The target was the dihydrolipoyllysine-residue acetyltransferase component of the pyruvate dehydrogenase complex, from Bacillota.

Target sequence: MPKHGLTMREGTVIKWLKKEGEEVKAGEEVVEIFTGKVNIMITAANEGILKKILVNEGCVAEVGTPIGIIEDIN

Starting antibody Fv, numbered sequentially along each chain: VH: QVQLVQSGGEVKKPGASVKVSCKASGYTDTRSITSWVRQAPGQGLEWMGWILHLNGVTNYEQKFQGRVTMTTDTSTGTAYMELRSLTSDDTAVYYCARAKPVTRGKYSIQVMDVWGQGTTVTVSS VL: DIQLTQSPDSLAVSLGERATINCKSSQSLLFELTDDYALAWYQQKPGQPPKLLIYWASTRASGVPDRFSGSGSGTDFTLTISSLQAEDVAVYYCQQLYSGVETFGGGTKVDIK

Computed backbone of the complex, before any changes:
């Protein structure tokens, strides 16, 4: 099961920099969140495809909430 | 190129409320915050709170919690700050400022890049 | 709660001379992963709204003259005007952006001697 959830730091999803179905590289920026104090870019841990966005732009989520699914290419 | 135009000055009696508007001319970015800062005569800058345009989430300074309401109207690009139960201590110039994220690595802080002209609120008997 | 203490409260500096303004934070403003400090400086001229000068402690905002520089680390920060000009008469404020509470220092008034 080579899928990895992107998890939320508490805050608002500001912008998805990748679309569902788009390839991502390890370390590539995928989503920007606003934590109430700073904006943080969340990066992909592994090369893969952004399969599913679980939390849309403008939505608030708590720490540890899965916000997206990246499926490994391998 | 963004300018912030605030509503005109107001004279209020103690116990009243005031609602100050802050309209961005031209392009608006809902992904940034608008901060509200006031300045009493001869005094420094006092942060009151911010609002995120994207979803209306707010953060208020503790001393204003319960007396302040910040809102936005995304269709007009306008932010509002309402301060209730006014006293003479609330006499000040009220500024809005639109934040601009500035990046270091994976972090961006929201700096107050663009400021409105200020709205003078005078509270007197 | 993060508190910012500016010093001095006011200073008078001859035209062309160096002005030095200090800001001390009650706690570190360090973003450890990047070694950057979440501190900004603003200039407020009489009768005007504040204007952003410096962010991330040492980065000049667009359009800010080279005579303005920021430095410092940890809890101790400095704004330097290397050669004071007449148009630099203003009150200067530091601001911390480390927390979601956007605290300002008390201000430092700079006048021409």
């Amino acid at each position: 099961m080579p899928k990895h959830g992107l998890t939320m730091r508490e805050g608002t999803v500001i912008k998805w920099l990748k679309k569902e179905g788009e390839e991502v590289k390890a370390g590539e920026e995928v989503v920007e969140i606003f934590t109430g104090k700073v904006n943080i870019m969340i990066t992909a841990a592994n090369e893969g495809i952004l399969k599913k966005i679980l939390v849309n732009e403008g939505c608030v989520a708590e720490v540890g909430t899965p916000i997206g699914i990246i499926e490994d290419i391998n | 190129q963004v300018q912030l135009v605030q509503s005109g000055g107001e004279v209020k009696k103690p116990g009243a409320s005031v609602k100050v508007s802050c309209k961005a001319s031209g392009y608006t970015d809902t992904r940034s915050i608008t901060s509200w800062v006031r300045q009493a005569p001869g005094q420094g800058l006092e942060w009151m709170g911010w609002i995120l345009h994207l979803n209306g989430v707010t953060n208020y300074e503790q001393k204003f919690q319960g007396r302040v309401t910040m809102t936005t109207d995304t269709s007009t690009g306008t932010a509002y700050m309402e301060l209730r139960s006014l006293t003479s201590d609330d006499t000040a110039v009220y500024y809005c400022a639109r934040a601009k994220p500035v990046t270091r690595g994976k972090y961006s802080i929201q700096v107050m890049d663009v400021w409105g002209q200020g709205t003078t609120v005078t509270v007197s008997s | 709660d993060i508190q910012l203490t500016q010093s001095p409260d006011s200073l008078a500096v001859s035209l062309g001379e160096r002005a030095t303004i200090n800001c001390k934070s009650s706690q570190s403003l360090l973003f450890e992963l990047t070694d950057d400090y979440a501190l900004a400086w603003y200039q407020q001229k009489p009768g005007q709204p504040p204007k952003l000068l410096i962010y991330w402690a040492s980065t000049r905002a667009s359009g800010v003259p080279d005579r303005f520089s920021g430095s410092g680390s940890g809890t101790d920060f400095t704004l330097t005007i290397s050669s004071l000009q007449a148009e630099d008469v203003a009150v200067y404020y530091c601001q911390q952006l480390y927390s979601g509470v956007e605290t300002f220092g008390g201000g430092t008034k700079v006048d021409i001697k």

All structures and binding effects here came from computation, not measurement.

## Variant 1: VH 54

Predicted binding worsened with VH L54->V. The leucine, in CDR-H2, had rested against target I14 and G58, whereas valine gave no reliable model of the complex. Valine is shorter and branches nearer the backbone, so it may have fitted that surface poorly.

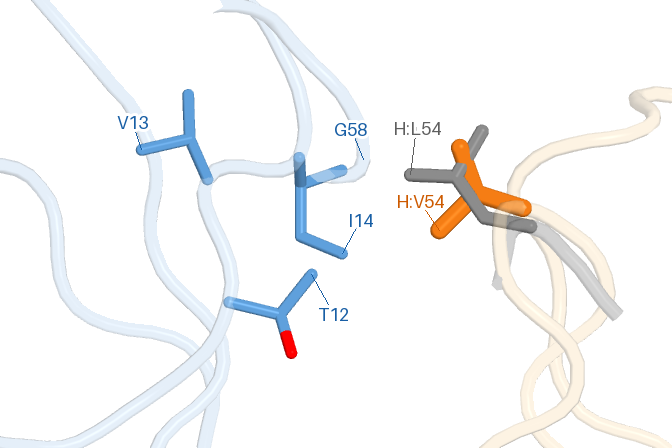
VH L54->V near target T12, I14 and G58, with the old side chain gray, the new one orange and target residues blue. These views use one predicted model apiece and draw its polar contacts as dashes; the text counts only contacts that most of the models share.

## Variant 2: VH 108

VH S108->I behaved as a compromised binder in the model. This CDR-H3 serine had lain against target N39, their backbones joined by hydrogen bonding. With isoleucine, the binding arrangement became uncertain. A bulkier side chain may have crowded the close approach that backbone pairing requires.

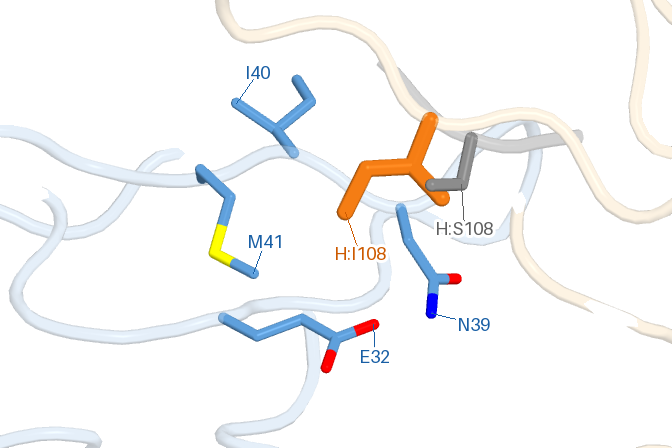
VH S108->I beside target N39, I40 and M41.

## Variant 3: VH 33 and 106, VL 98

The VH I33->L + VH K106->L + VL Y98->L variant was predicted to bind far better, and became the running best. VH 33 still leaned on target F34, and VL 98 still only grazed target K37.

The clearest change was in CDR-H3. VH 106 kept its backbone hydrogen bonding to target M41, but its packing moved from target I40 to M41 and T43. Leucine plausibly covered that strand surface better than charged lysine, although this variant could not apportion credit among the swaps.

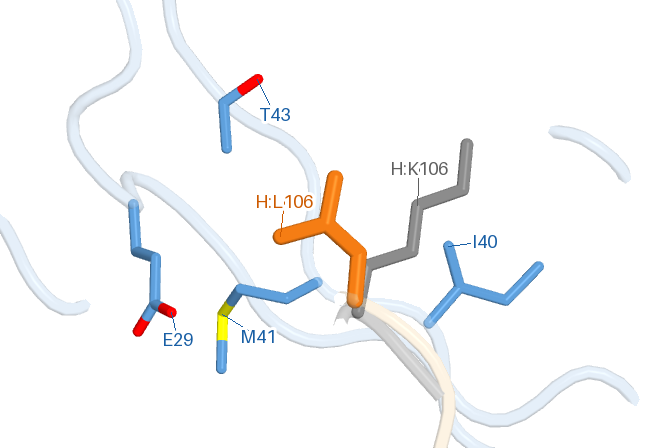
VH K106->L with target I40, M41 and T43.

## Variant 4: VH 33 and 57, VL 32

The predicted consequence of VH L33->E + VH V57->I + VL E32->D was a large loss. Glutamate at VH 33 only brushed target F34, where leucine had packed, and VH N55 lost its packing against target G58. VH 57 remained at the fringe of target T12 and V60, while VL 32 had no lasting contact either way. Placing a charge beside an aromatic ring was the likeliest problem.

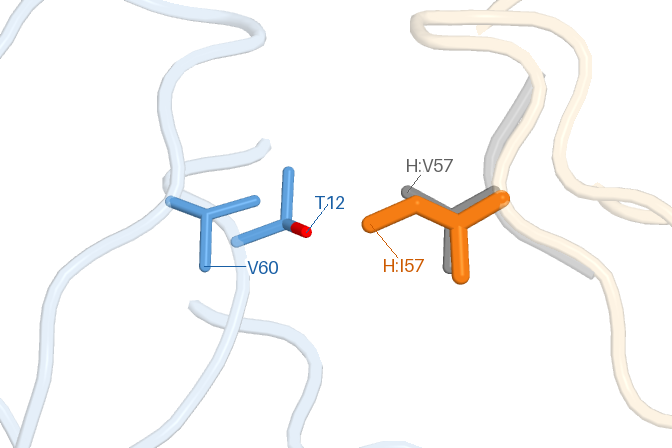
VH V57->I near target T12 and V60.

## Variant 5: VH 101

With VH P101->T, binding dropped sharply, per the model. The CDR-H3 proline had made no consistent target contact. Threonine packed against target C59 and hydrogen-bonded to the backbone of target V60, but the antibody now sat in a different pose. Proline restricts backbone motion, so it may have held the loop in a shape suited to the original site.

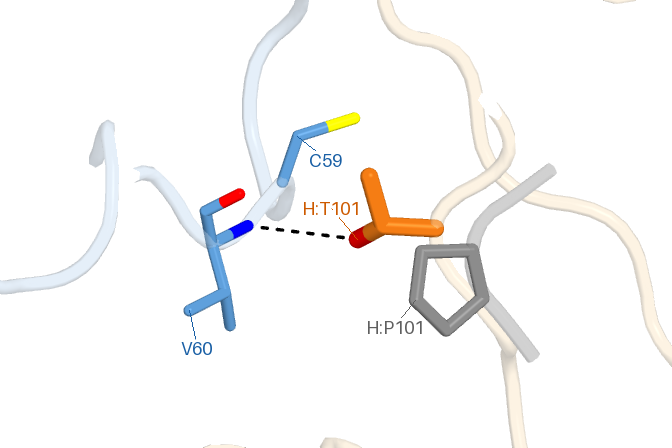
VH P101->T with target C59 and V60, the old binder laid onto the new pose.

## Variant 6: VH 106 and 110, VL 100

Modelling VH L106->K + VH Q110->N + VL G100->S suggested much poorer binding, and yielded no dependable complex. Previously, VH L106 had packed against target M41 and T43, VH Q110 had hydrogen-bonded to target N39, and VL G100 had skimmed target G36 and K37. Restoring lysine may have undone useful nonpolar packing, but the other swaps could also have contributed.

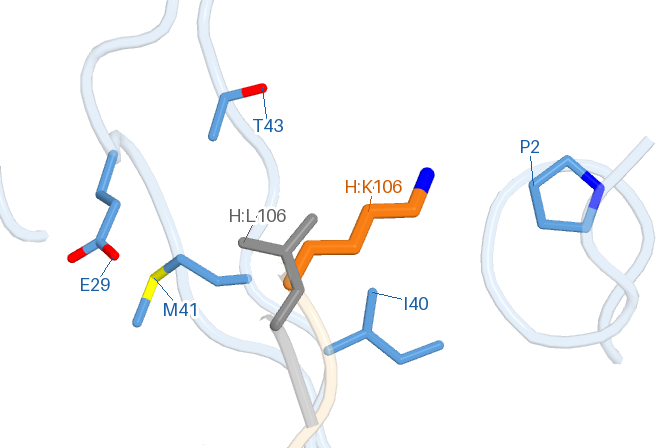
VH L106->K beside target E29, M41 and T43.

## Variant 7: VH 31, 108 and 109

Computed binding worsened greatly with VH R31->K + VH S108->I + VH I109->V. VH R31, in CDR-H1, had rested on target I14, and VH S108 had paired with the backbone of target N39. VH I109 had no regular contact. The variant could not be placed with confidence. Isoleucine at VH 108 had already hurt on its own, making it the leading suspect.

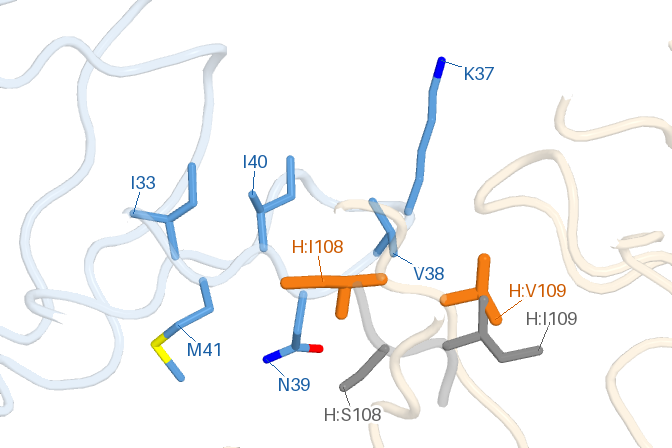
VH S108->I + VH I109->V near target V38, N39 and I40, with the variant laid onto the earlier pose.

## Variant 8: VH 33, 54 and 106

VH L33->E + VH L54->W + VH L106->I behaved as a severely compromised binder in the prediction. The leucines had covered separate target patches: F34, I14 with G58, and M41 with T43, respectively. Their replacements introduced a charge, a large ring and a shifted branch point, and no trustworthy pose remained. Any of these changes might have spoiled the fit.

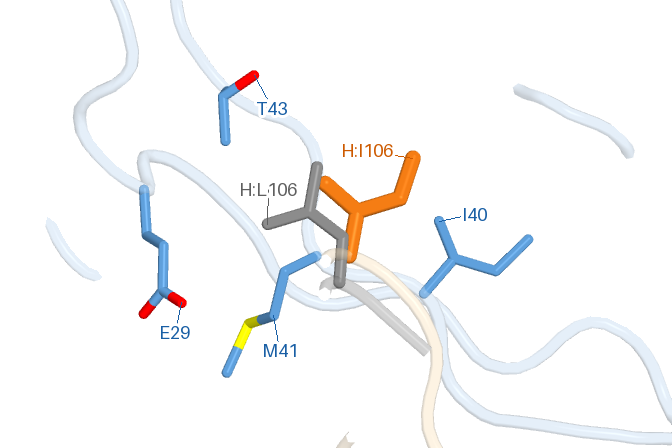
VH L106->I with target I40, M41 and T43.

## Variant 9: VH 54 and 55, VL 31

The VH L54->G + VH N55->T + VL F31->Y variant was expected to bind far worse, and its placement was unresolved. Glycine removed the side chain that had covered target I14 and G58. Threonine replaced an amide that had hydrogen-bonded to target T12 and the backbone of target G58, and may have lacked the reach to do so. Tyrosine added a hydroxyl to the CDR-L1 ring that had packed against target V38.

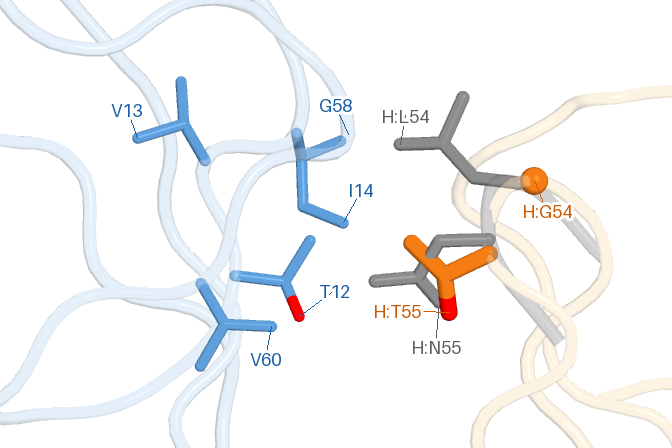
VH N55->T + VH L54->G near target T12, I14 and G58, with the variant laid onto the earlier pose.

## Variant 10: VH 110, VL 34 and 102

For VH Q110->N + VL T34->V + VL E102->L, the computed result was a gain, and all three swaps joined the running best. Asparagine preserved the hydrogen bond from VH 110 to target N39 with a shorter, less flexible side chain. Neither VL position touched the target consistently before or after, so the contacts did not explain the gain. The result did suggest that VH Q110->N alone had not caused the loss in variant 6.

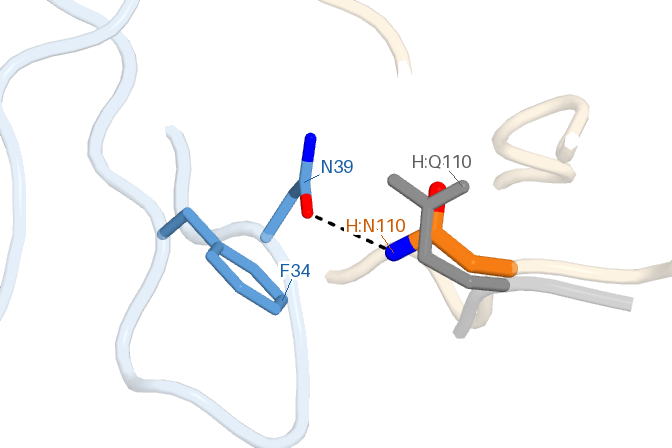
VH Q110->N with target F34 and N39.

## Variant 11: VH 54, 106 and 108

With VH L54->R + VH L106->V + VH S108->K, modelled binding fell steeply, leaving no credible pose. Arginine put a charge where leucine had met target I14 and G58. Valine shortened the side chain facing target M41 and T43, and lysine added bulk where serine had paired with target N39. Each was a plausible mismatch, but their effects could not be separated.

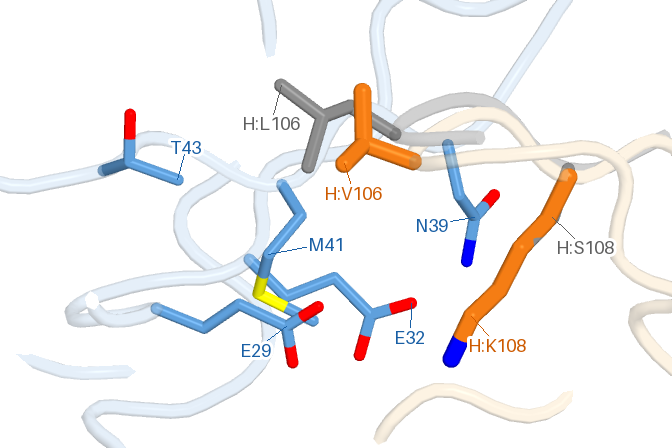
VH L106->V + VH S108->K near target N39, M41 and T43, with the variant laid onto the earlier pose.

## Variant 12: VH 50

The calculation for VH W50->S suggested poorer binding. The CDR-H2 tryptophan had spread across target F34 and G36, while serine kept no stable contact. A broad ring suits both a neighboring phenylalanine and the exposed backbone of a glycine, and serine was probably too small to replace it.

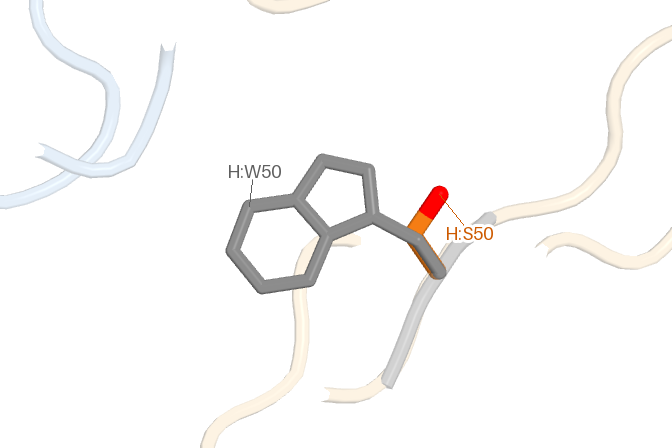
VH W50->S, with the old binder laid onto the new pose and no target residue near enough to draw.

## Variant 13: VH 106 and 108, VL 98

Predicted binding deteriorated badly with VH L106->Y + VH S108->T + VL L98->R, and the model settled on no convincing complex. Both VH swaps enlarged residues whose backbones had paired with target M41 and N39, possibly crowding that strand. In CDR-L3, arginine replaced a leucine that had just reached target K37, so repulsion between positive charges was another possibility.

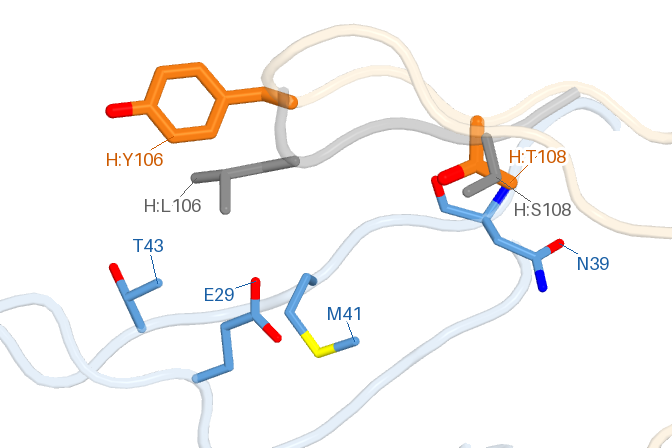
VH L106->Y + VH S108->T near target N39, M41 and T43, with the variant laid onto the earlier pose.

## Variant 14: VH 33 and 55, VL 31

VH L33->V + VH N55->Y + VL F31->V behaved computationally as a much weaker binder, with no well-defined pose. The valines shrank side chains that had packed against target F34 and V38, respectively. Tyrosine replaced the compact amide bonded to target T12 and G58. Lost packing and disrupted hydrogen bonding could both have mattered.

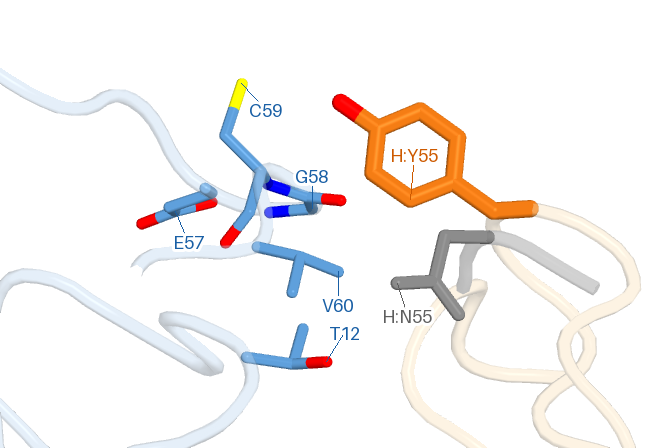
VH N55->Y near target T12, G58 and V60, with the variant laid onto the earlier pose.

## Variant 15: VH 106

The VH L106->S variant was predicted to bind far worse. Serine retained the backbone hydrogen bonding to target M41 but lost leucine's packing against target M41 and T43. Because this swap stood alone, it gave the clearest evidence that backbone pairing was insufficient here and that the side chain mattered.

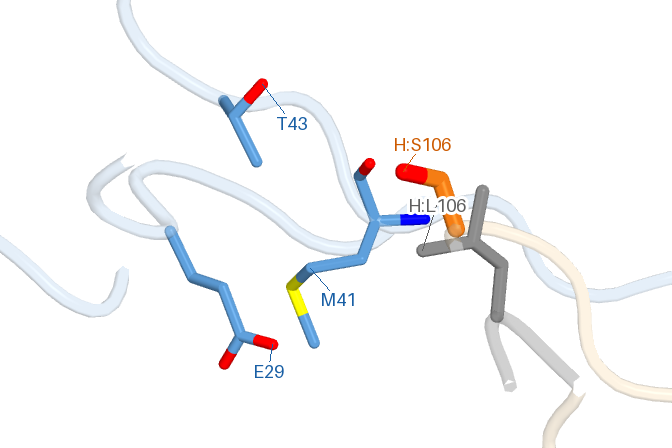
VH L106->S beside target E29, M41 and T43.

## Variant 16: VH 101 and 106, VL 100

The modelled effect of VH P101->H + VH L106->M + VL G100->Q was a heavy loss, and the pose was indeterminate. VH P101 had by now been lightly touching target N39, and VL G100 had lain at the edge of target G36 and K37. Replacing proline and glycine may have reshaped both loops. Methionine kept VH 106 nonpolar, but may not have reproduced leucine's fit against target M41 and T43.

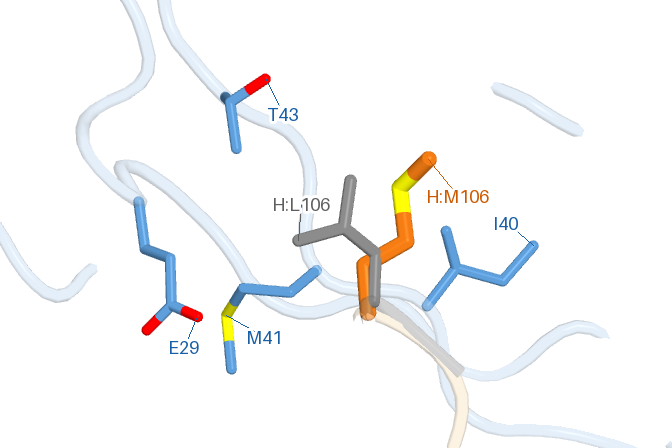
VH L106->M with target I40, M41 and T43.

## Variant 17: VL 33

With VL L33->E, binding rose, per the model, and this became the running best. The CDR-L1 leucine had only grazed target R9, and glutamate made no persistent contact, so direct contacts did not account for the improvement. Longer-range attraction to that arginine, or better solvation of an exposed position, might have helped.

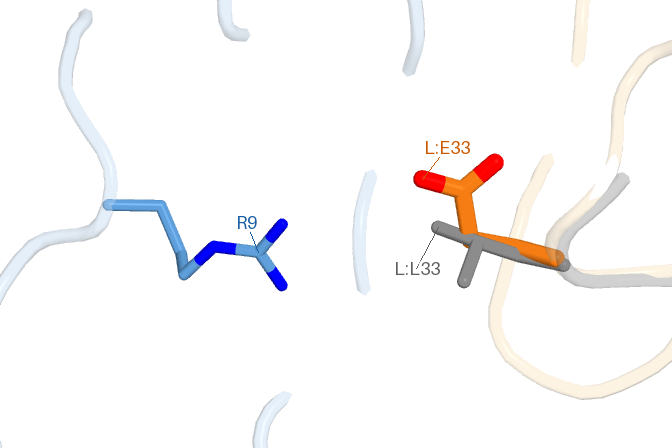
VL L33->E near target R9.

## The overall best design

Variant 17 was the best overall, with a confidently modelled interface and far better predicted binding than the start. It carried VH I33->L + VH K106->L + VH Q110->N + VL L33->E + VL T34->V + VL Y98->L + VL E102->L.

Final sequence: VH: QVQLVQSGGEVKKPGASVKVSCKASGYTDTRSLTSWVRQAPGQGLEWMGWILHLNGVTNYEQKFQGRVTMTTDTSTGTAYMELRSLTSDDTAVYYCARAKPVTRGLYSINVMDVWGQGTTVTVSS VL: DIQLTQSPDSLAVSLGERATINCKSSQSLLFEEVDDYALAWYQQKPGQPPKLLIYWASTRASGVPDRFSGSGSGTDFTLTISSLQAEDVAVYYCQQLLSGVLTFGGGTKVDIK

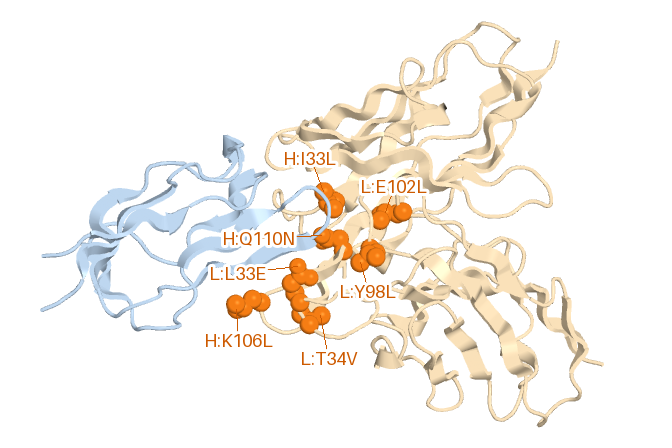
The whole final complex, with the target pale blue, the binder pale orange and side chains that differ from the start as orange spheres.

## What this target wants

The predictions favored a CDR-H3 lying along the target strand, with the backbones of VH 106 and 108 paired to target M41 and N39. Leucine at VH 106 covered target M41 and T43, and a small serine suited VH 108. VH Y107 packed against target I40, while an amide at VH 110 hydrogen-bonded to target N39.

Around this, the favored design placed nonpolar side chains on nonpolar surfaces: VH W50 and L33 on target F34, VH L52 and L54 on target I14, and VL F31 on target V38. VH N55 supplied hydrogen bonds to target T12 and G58, and VH R31 lay against target I14 and K15. VH L52 and Y107 were never varied, and several other positions changed only in combination, so their preferences were less certain.

Single swaps argued for avoiding a smaller residue at VH 50, 54 or 106, extra bulk at VH 108, and loss of the proline at VH 101. Combined swaps also cautioned against charges on the packing positions. The predictions favored glutamate instead at the periphery, at VL 33.